Binder variants against a YmaF family protein

The target is a YmaF family protein from Bacillota.

Target sequence: MTVEPQGNFNSDHDSKKRTQTHVHEYLGSTKIDASVVPHNHRFAGVTGEAIPEGNSHVHQLFGNTDFFVGHLHELGAKTGPAIPVGKGRHIHFAYGKTTKDAGHIHEFIFATLIEDPSGKD

Starting minibinder sequence: GLSVREVIRIIKIMLKQMNKQVDEEEGRRERRGSRRLIRIFEKKKGKNLSAREMKRIFLDFARENGLPLFRTFALTFFPNQ

Here is the predicted structure of the unmutated complex.
């Protein structure tokens, strides 16, 4: 990002303004679906890097559930804004619905783990 | 380490943020669960619970109520127990 107009130019300003250098690990389980047999699925993954939004940031995530009861689902979400949890650390909520497979979907709501740094030192 | 009082405060912060960020219907069970978990810890004010004991309370609550969100909180707030 350059200085002309300021804020919209020159990587120097962008690198100082908010270098997005962290991700979050996450793990969780979907809610139960009972349309065939009651079951849920587990998942784990890592978000993409932080995306500035308003006075905070969010993350995008994509993943697959485990294979269970003969199928799996994909999930994707944009998280909510950062939630401070003390000692300068933060987490994010994510919620949504999986893709449909085997005739059903699963709802999910989870929080990420705290941030892990990313990028070059 | 976190005290019981600090854990209660954290759960209240998480509940407040859930009310802001998660649609009412999508998080209804989790909100109710948060209020119940606050009551559980409030009954333990004045006791010196270890991090391991508090982590177990979260994990047992998550399993018994089918609320995986609180397992994530346990891992976030008590990472080395």
């Amino acid at each position: 990002m350059t200085v002309e107009p300021q804020g919209n130019f020159n990587s120097d300003h962008d690198s100082k303004k908010r270098t997005q250098t962290h991700v979050h690990e996450y793990l969780g389980s979907t809610k139960i679906d009972a349309s065939v047999v009651p079951h849920n699925h587990r998942f784990a993954g890592v978000t993409g890097e932080a995306i500035p939004e308003g006075n905070s940031h969010v993350h995008q995530l994509f993943g697959n559930t485990d294979f269970f009861v003969g199928h799996l689902h994909e999930l994707g979400a944009k998280t909510g804004p950062a939630i401070p949890v003390g000692k300068g650390r933060h987490i994010h909520f994510a919620y949504g619905k999986t893709t449909k497979d085997a005739g059903h979907i699963h709802e999910f709501i989870f929080a990420t783990l705290i941030e892990d740094p990313s990028g070059k030192d | 380490g976190l005290s019981v009082r600090e854990v209660i405060r954290i759960i209240k912060i998480m509940l407040k943020q859930m009310n802001k960020q998660v649609d009412e219907e999508e998080g209804r069970r989790e909100r109710r669960g948060s209020r119940r978990l606050i009551r559980i810890f409030e009954k333990k004010k004045g006791k010196n619970l270890s991090a391991r004991e508090m982590k177990r309370i979260f994990l047992d609550f998550a399993r018994e109520n089918g609320l995986p969100l609180f397992r994530t909180f346990a891992l976030t707030f008590f990472p080395n127990q």

All structures here, and all judgments of whether a swap strengthens, weakens or preserves binding, are computed rather than measured.

1. What does E30Q, in the binder's second helix, do to the starting design? Predicted affinity decreases. Binder Glu30 forms a salt bridge with target Lys31 and packs against target Ile109. Glutamine has similar reach but no charge, so losing the salt bridge is a plausible cause, although the variant cannot be placed reliably on the target. The starting design remains the running best.

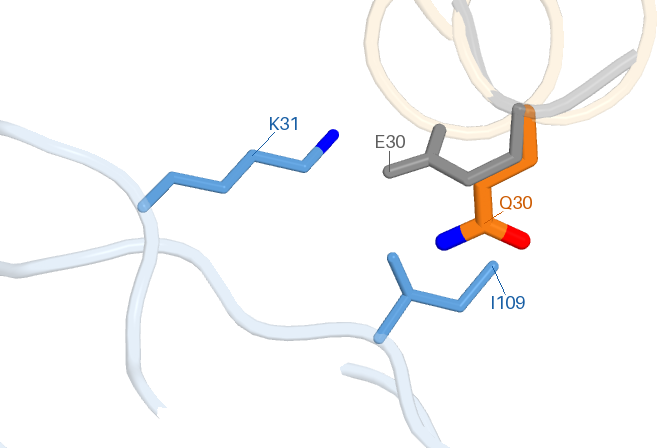
E30Q overlaid on the earlier design's pose, with the old side chain in gray, the new one in orange, and target Lys31 and Ile109 in blue. In every panel, a dashed line is a polar contact in that particular model; the discussion ignores those that don't recur across predictions.

2. How does V22W, in the loop after the binder's first helix, fare? It is predicted to weaken binding and is dropped. Binder Val22 nestles against target Phe93, Tyr95 and Ile109. Tryptophan may be too bulky for that hydrophobic spot, but its own contacts are uncertain.

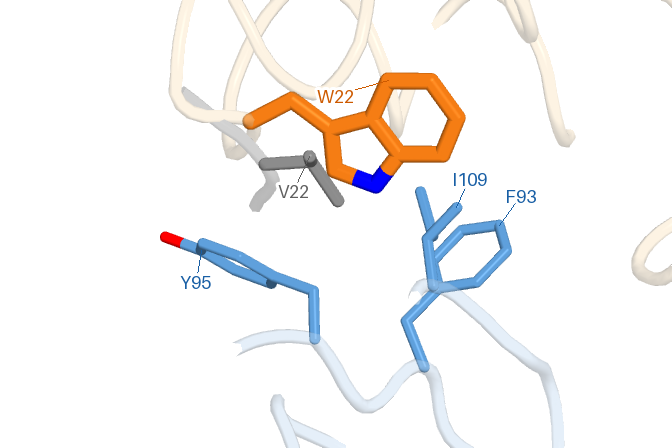
V22W overlaid on the earlier pose, beside target Phe93, Tyr95 and Ile109.

3. What happens with M18W in the first helix? The swap is computed to be unfavorable, so methionine stays. Binder Met18 rests on target Phe93, and a flexible chain may adapt to that ring more easily than a rigid indole does. There is no dependable model of the new complex to confirm this.

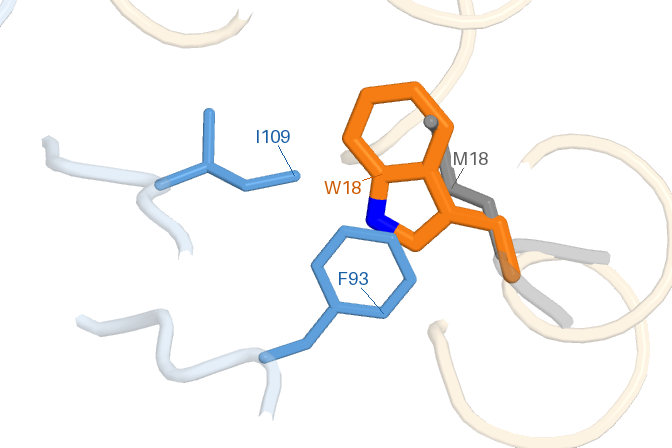
M18W overlaid on the earlier pose, with target Phe93 and Ile109.

4. What is the effect of G27I in the second helix? Predicted affinity decreases sharply, and the swap is discarded. Binder Gly27 only grazes target Ile109. The variant's placement is unresolved, but one inference is that the helix passes too close to the target here to accommodate a branched side chain.

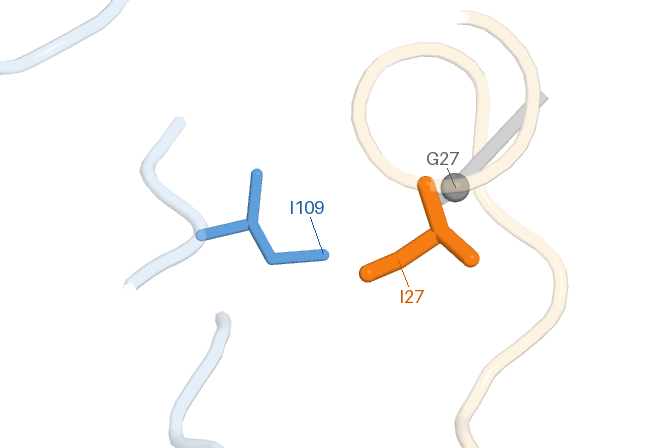
G27I overlaid on the earlier pose, next to target Ile109.

5. How does the design respond to D23P, in the loop between the first two helices? Predicted affinity increases, making this the running best. Binder Asp23 hardly meets target Tyr95, whereas Pro23 packs against it. Proline's nonpolar ring probably suits the aromatic surface better than a carboxylate does, and it may also steady the loop.

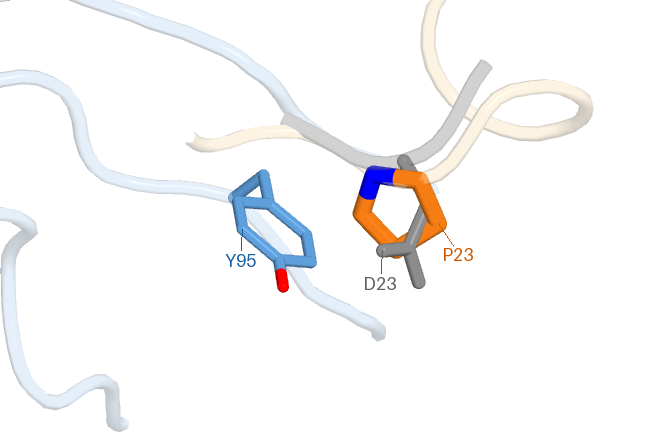
D23P beside target Tyr95.

6. What comes of Q17L+R71H+L75M, spanning the first and fourth helices? The set is predicted to weaken binding and is not kept. In the running best, binder Gln17 lies against target Ile83 and Phe93, binder Arg71 brushes target Ser29, and binder Leu75 meets target Leu27. The variant has no trustworthy bound arrangement, and no single swap can be blamed.

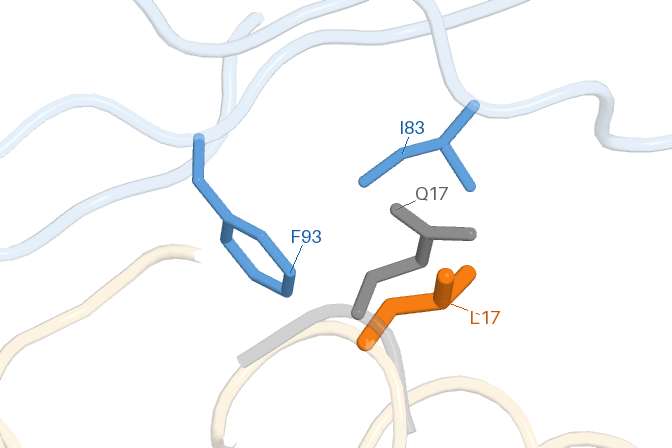
Q17L with target Ile83 and Phe93.

7. Does T76F, in the fourth helix, change anything? Predicted affinity decreases, so threonine remains. Binder Thr76 packs against target Ile91. Phenylalanine keeps that contact and reaches target Val85 and Ile114, while the backbone of binder Gln21 gains a hydrogen bond to target Tyr95. These gains do not explain the decline, though fitting a large ring here may carry a cost.

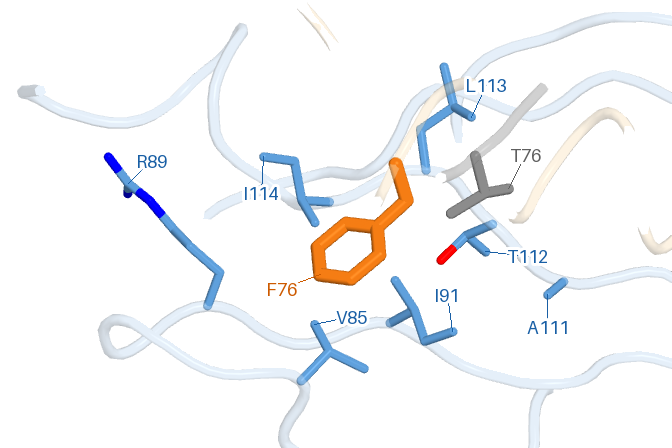
T76F among target residues including Val85, Ile91 and Ile114.

8. What about E30A in the second helix? It is computed to be strongly unfavorable and is set aside. Alanine has neither the charge that binder Glu30 offers target Lys31 nor the length it lays against target Ile109. Although the new contacts cannot be established, this result and that of E30Q suggest that both charge and reach matter.

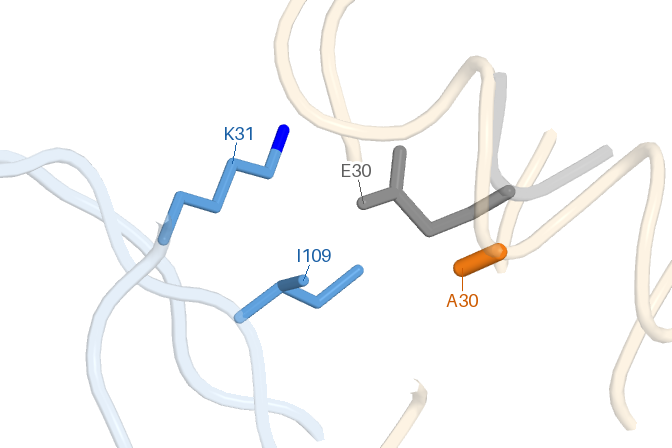
E30A with target Lys31 and Ile109.

9. How does Q21M, at the end of the first helix, compare? Predicted affinity increases greatly, and the swap joins D23P in the running best. Binder Gln21 contacts target Phe93, while Met21 lies against both Phe93 and Gly80 of the target. A flexible, nonpolar chain seems well matched to this surface. Nearby, binder Gln17 gains a hydrogen bond to the backbone of target Pro81, and binder Met14 loses its packing against target Ile91.

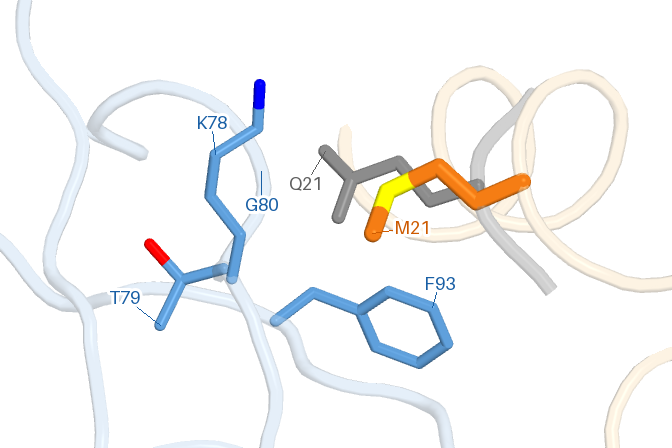
Q21M near target Gly80 and Phe93, with the old binder overlaid on the new pose.

10. What does Q17K+E30D+F77I, spread over three helices, do? It is predicted to weaken binding substantially, leaving the running best unchanged. Binder Lys17 still meets target Ile83 but lacks glutamine's packing and hydrogen bond with target Pro81. The shorter binder Asp30 keeps the salt bridge to target Lys31 but loses target Ile109. Binder Ile77 touches target Val85, as phenylalanine does. Among other shifts, binder Thr72 and Phe73 stop packing against target Ala111. Any of these losses could contribute.

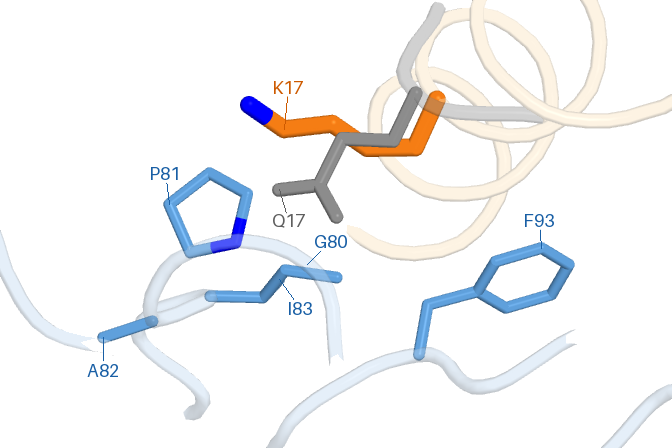
Q17K with target Pro81, Ile83 and Phe93.

11. Where does R29E+T76A, in the second and fourth helices, lead? The pair is computed to be highly favorable and is carried forward. Binder position 29 has no consistent target contact as either residue. Binder Ala76 retains threonine's packing against target Ile91 but gives up its hydrogen bond to the backbone of target Thr112. Meanwhile, binder Glu26 gains a hydrogen bond to target Tyr95 and a salt bridge with target Lys97. A smaller residue may let the fourth helix settle, or the charge reversal may act indirectly, but the trial cannot separate the two.

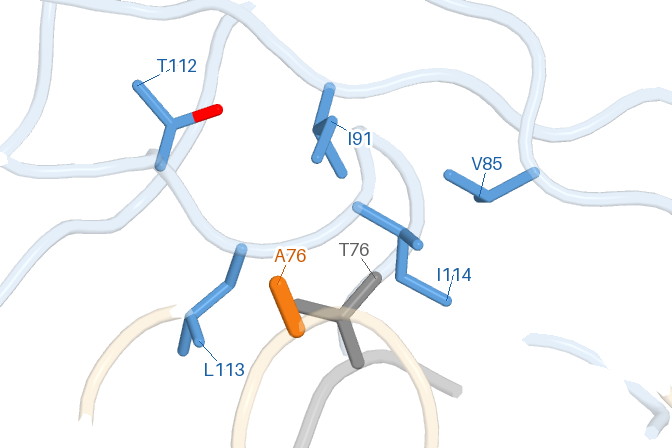
T76A among target residues including Ile91 and Thr112.

12. How does F77W, in the fourth helix, turn out? Predicted affinity decreases, and the swap is dropped. Binder Phe77 lies against target Val85 and Ile91, while tryptophan only skims Val85. The larger ring apparently fits less well, even though binder Phe73 picks up target Ile91 and binder Leu69 picks up target Phe93.

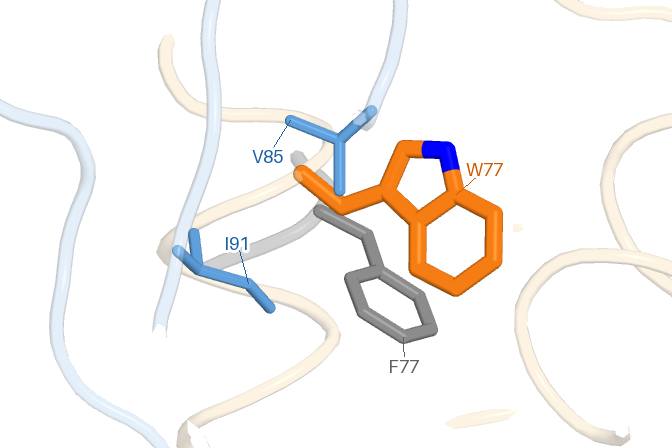
F77W beside target Val85 and Ile91.

13. What follows from M21G+A76E, in the first and fourth helices? The pair is predicted to weaken binding markedly and is not retained. Binder Gly21 loses methionine's packing against target Gly80 and Phe93 and scarcely reaches target Tyr95. Binder Glu76 trades target Ile91 for Thr112 and Leu113, hydrogen bonding to the latter's backbone, while binder Thr72 loses its hydrogen bond to the backbone of target Ala111. Stripping away a nonpolar side chain and introducing a larger, charged one are both plausible causes.

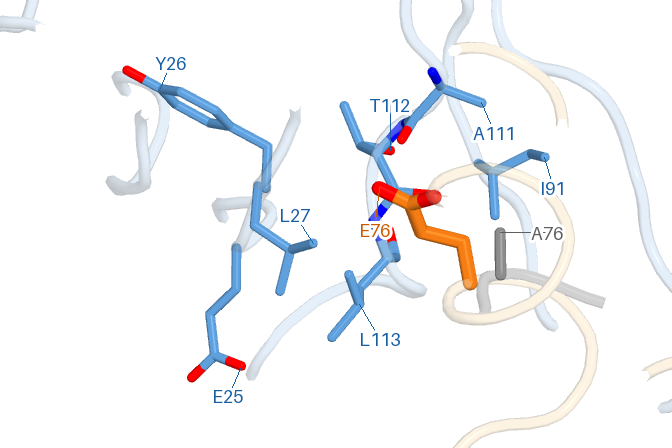
A76E with target Ile91, Ala111, Thr112 and Leu113.

14. What is the result of E26D in the second helix? Predicted affinity is essentially unchanged, and the running best keeps glutamate. Like binder Glu26, Asp26 hydrogen bonds through its backbone to target Lys31, hydrogen bonds to target Tyr95 and forms a salt bridge with target Lys97. It adds packing against that tyrosine and remains near the like charge of target Glu107. Either acid seems able to serve this network.

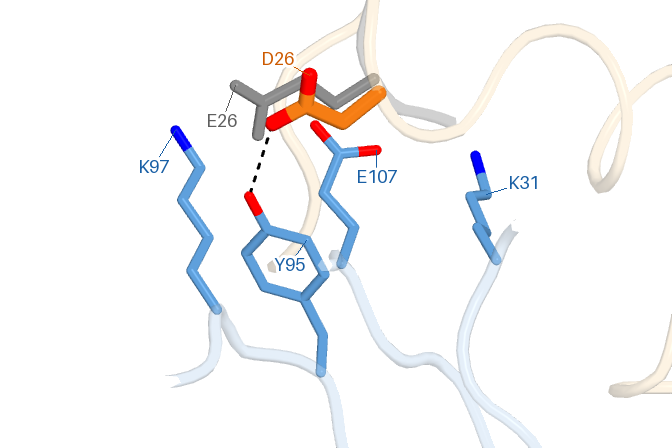
E26D with target Lys31, Tyr95, Lys97 and Glu107.

15. How does M18L+L69M+L75G, in the first and fourth helices, perform? It is computed to be roughly neutral and is not adopted. Binder Leu18 preserves methionine's contact with target Phe93. Binder Met69 keeps target Ile109 and exchanges target Phe110 for Phe93, while binder Gly75 gives up target Leu27. Binder Arg71 gains a hydrogen bond to target Ser29, and binder Pro79 meets target Ile114. These positions may be tolerant, or gains and losses may cancel.

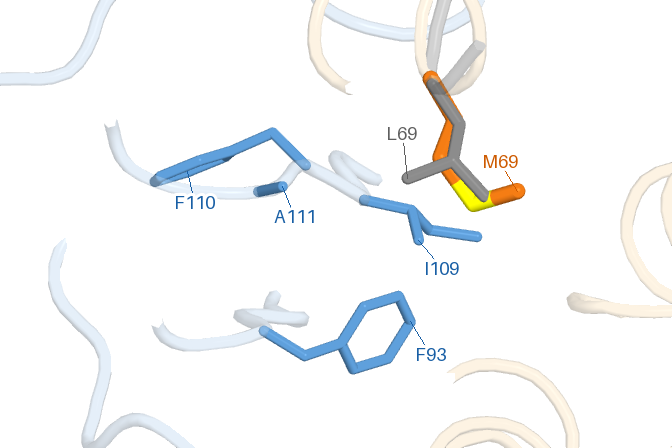
L69M among target Phe93, Ile109, Phe110 and Ala111.

16. What happens when I10V+E26L+T72K alters three helices at once? Predicted affinity decreases steeply, so none of the swaps is kept. Binder Val10 only brushes target Val85, against which isoleucine packs. Binder Leu26 preserves the backbone hydrogen bond to target Lys31, but its side chain cannot bond with target Tyr95 or Lys97. Binder Lys72 turns to target Leu27, abandoning threonine's contacts with target Phe110 and Ala111. The lost polar interactions may matter, though their share is unknown.

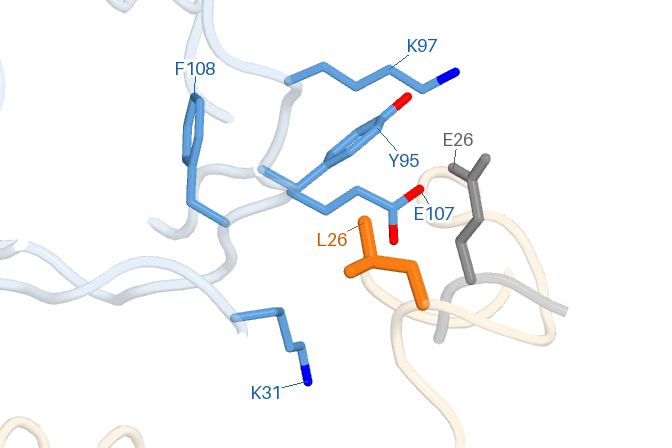
E26L with target Lys31, Tyr95, Lys97 and Glu107.

17. What does E26D+L69A+F77I, in the second and fourth helices, bring? It is predicted to strengthen binding and becomes the running best. Binder Asp26 maintains the bonds to target Lys31, Tyr95 and Lys97. Binder Ala69 keeps target Ile109 but loses Phe110, and binder Ile77 only grazes target Val85 and Ile91. Binder Phe73 gains target Phe93 and Phe110, and binder Pro79 gains target Ile114. Since E26D alone is about neutral, the smaller fourth-helix residues may help by letting their neighbors approach, but neither is tested alone.

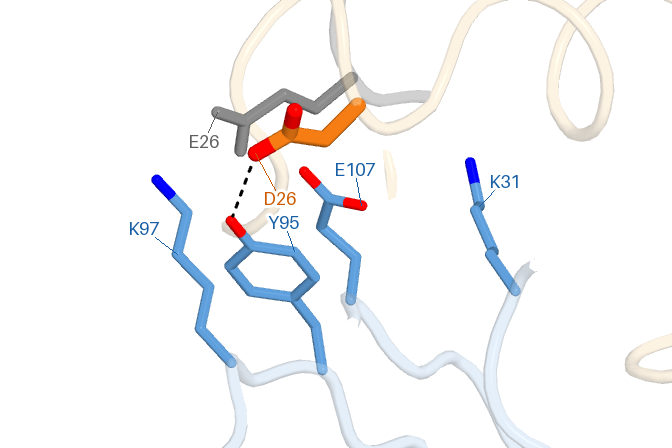
E26D beside target Lys31, Tyr95, Lys97 and Glu107.

The best design overall carries Q21M+D23P+E26D+R29E+L69A+T76A+F77I. Its predicted affinity is far higher than that of the starting design, and its interface is modelled with confidence.

Final sequence: GLSVREVIRIIKIMLKQMNKMVPEEDGREERRGSRRLIRIFEKKKGKNLSAREMKRIFLDFARENGLPAFRTFALAIFPNQ

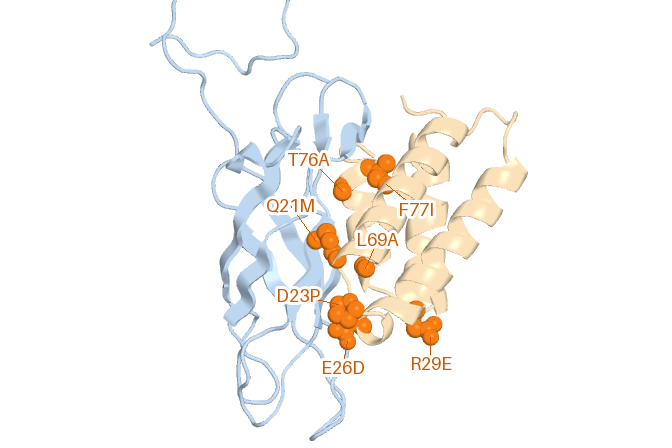
The whole final complex, with the target in pale blue, the binder in pale orange, and side chains that differ from the start as orange spheres.

The predictions favor a binder that covers target Phe93 and Tyr95 with moderately sized nonpolar side chains, here binder Met18, Met21, Val22 and Pro23. Beside them, binder Gln17 hydrogen bonds to the backbone of target Pro81. They also favor acids facing the target's lysines: aspartate or glutamate at binder position 26 for Lys97, and glutamate at position 30 for Lys31.

In the binder's fourth helix, the favored arrangement has Thr72 bonding to the backbone of target Ala111, Phe73 lying against target Phe93, Phe110 and Ala111, and alanines at 69 and 76, although the evidence for these comes from combined swaps. The predictions argue against tryptophan at binder positions 18, 22 and 77, bulky side chains at 27 and 76, and removing the charge at 30.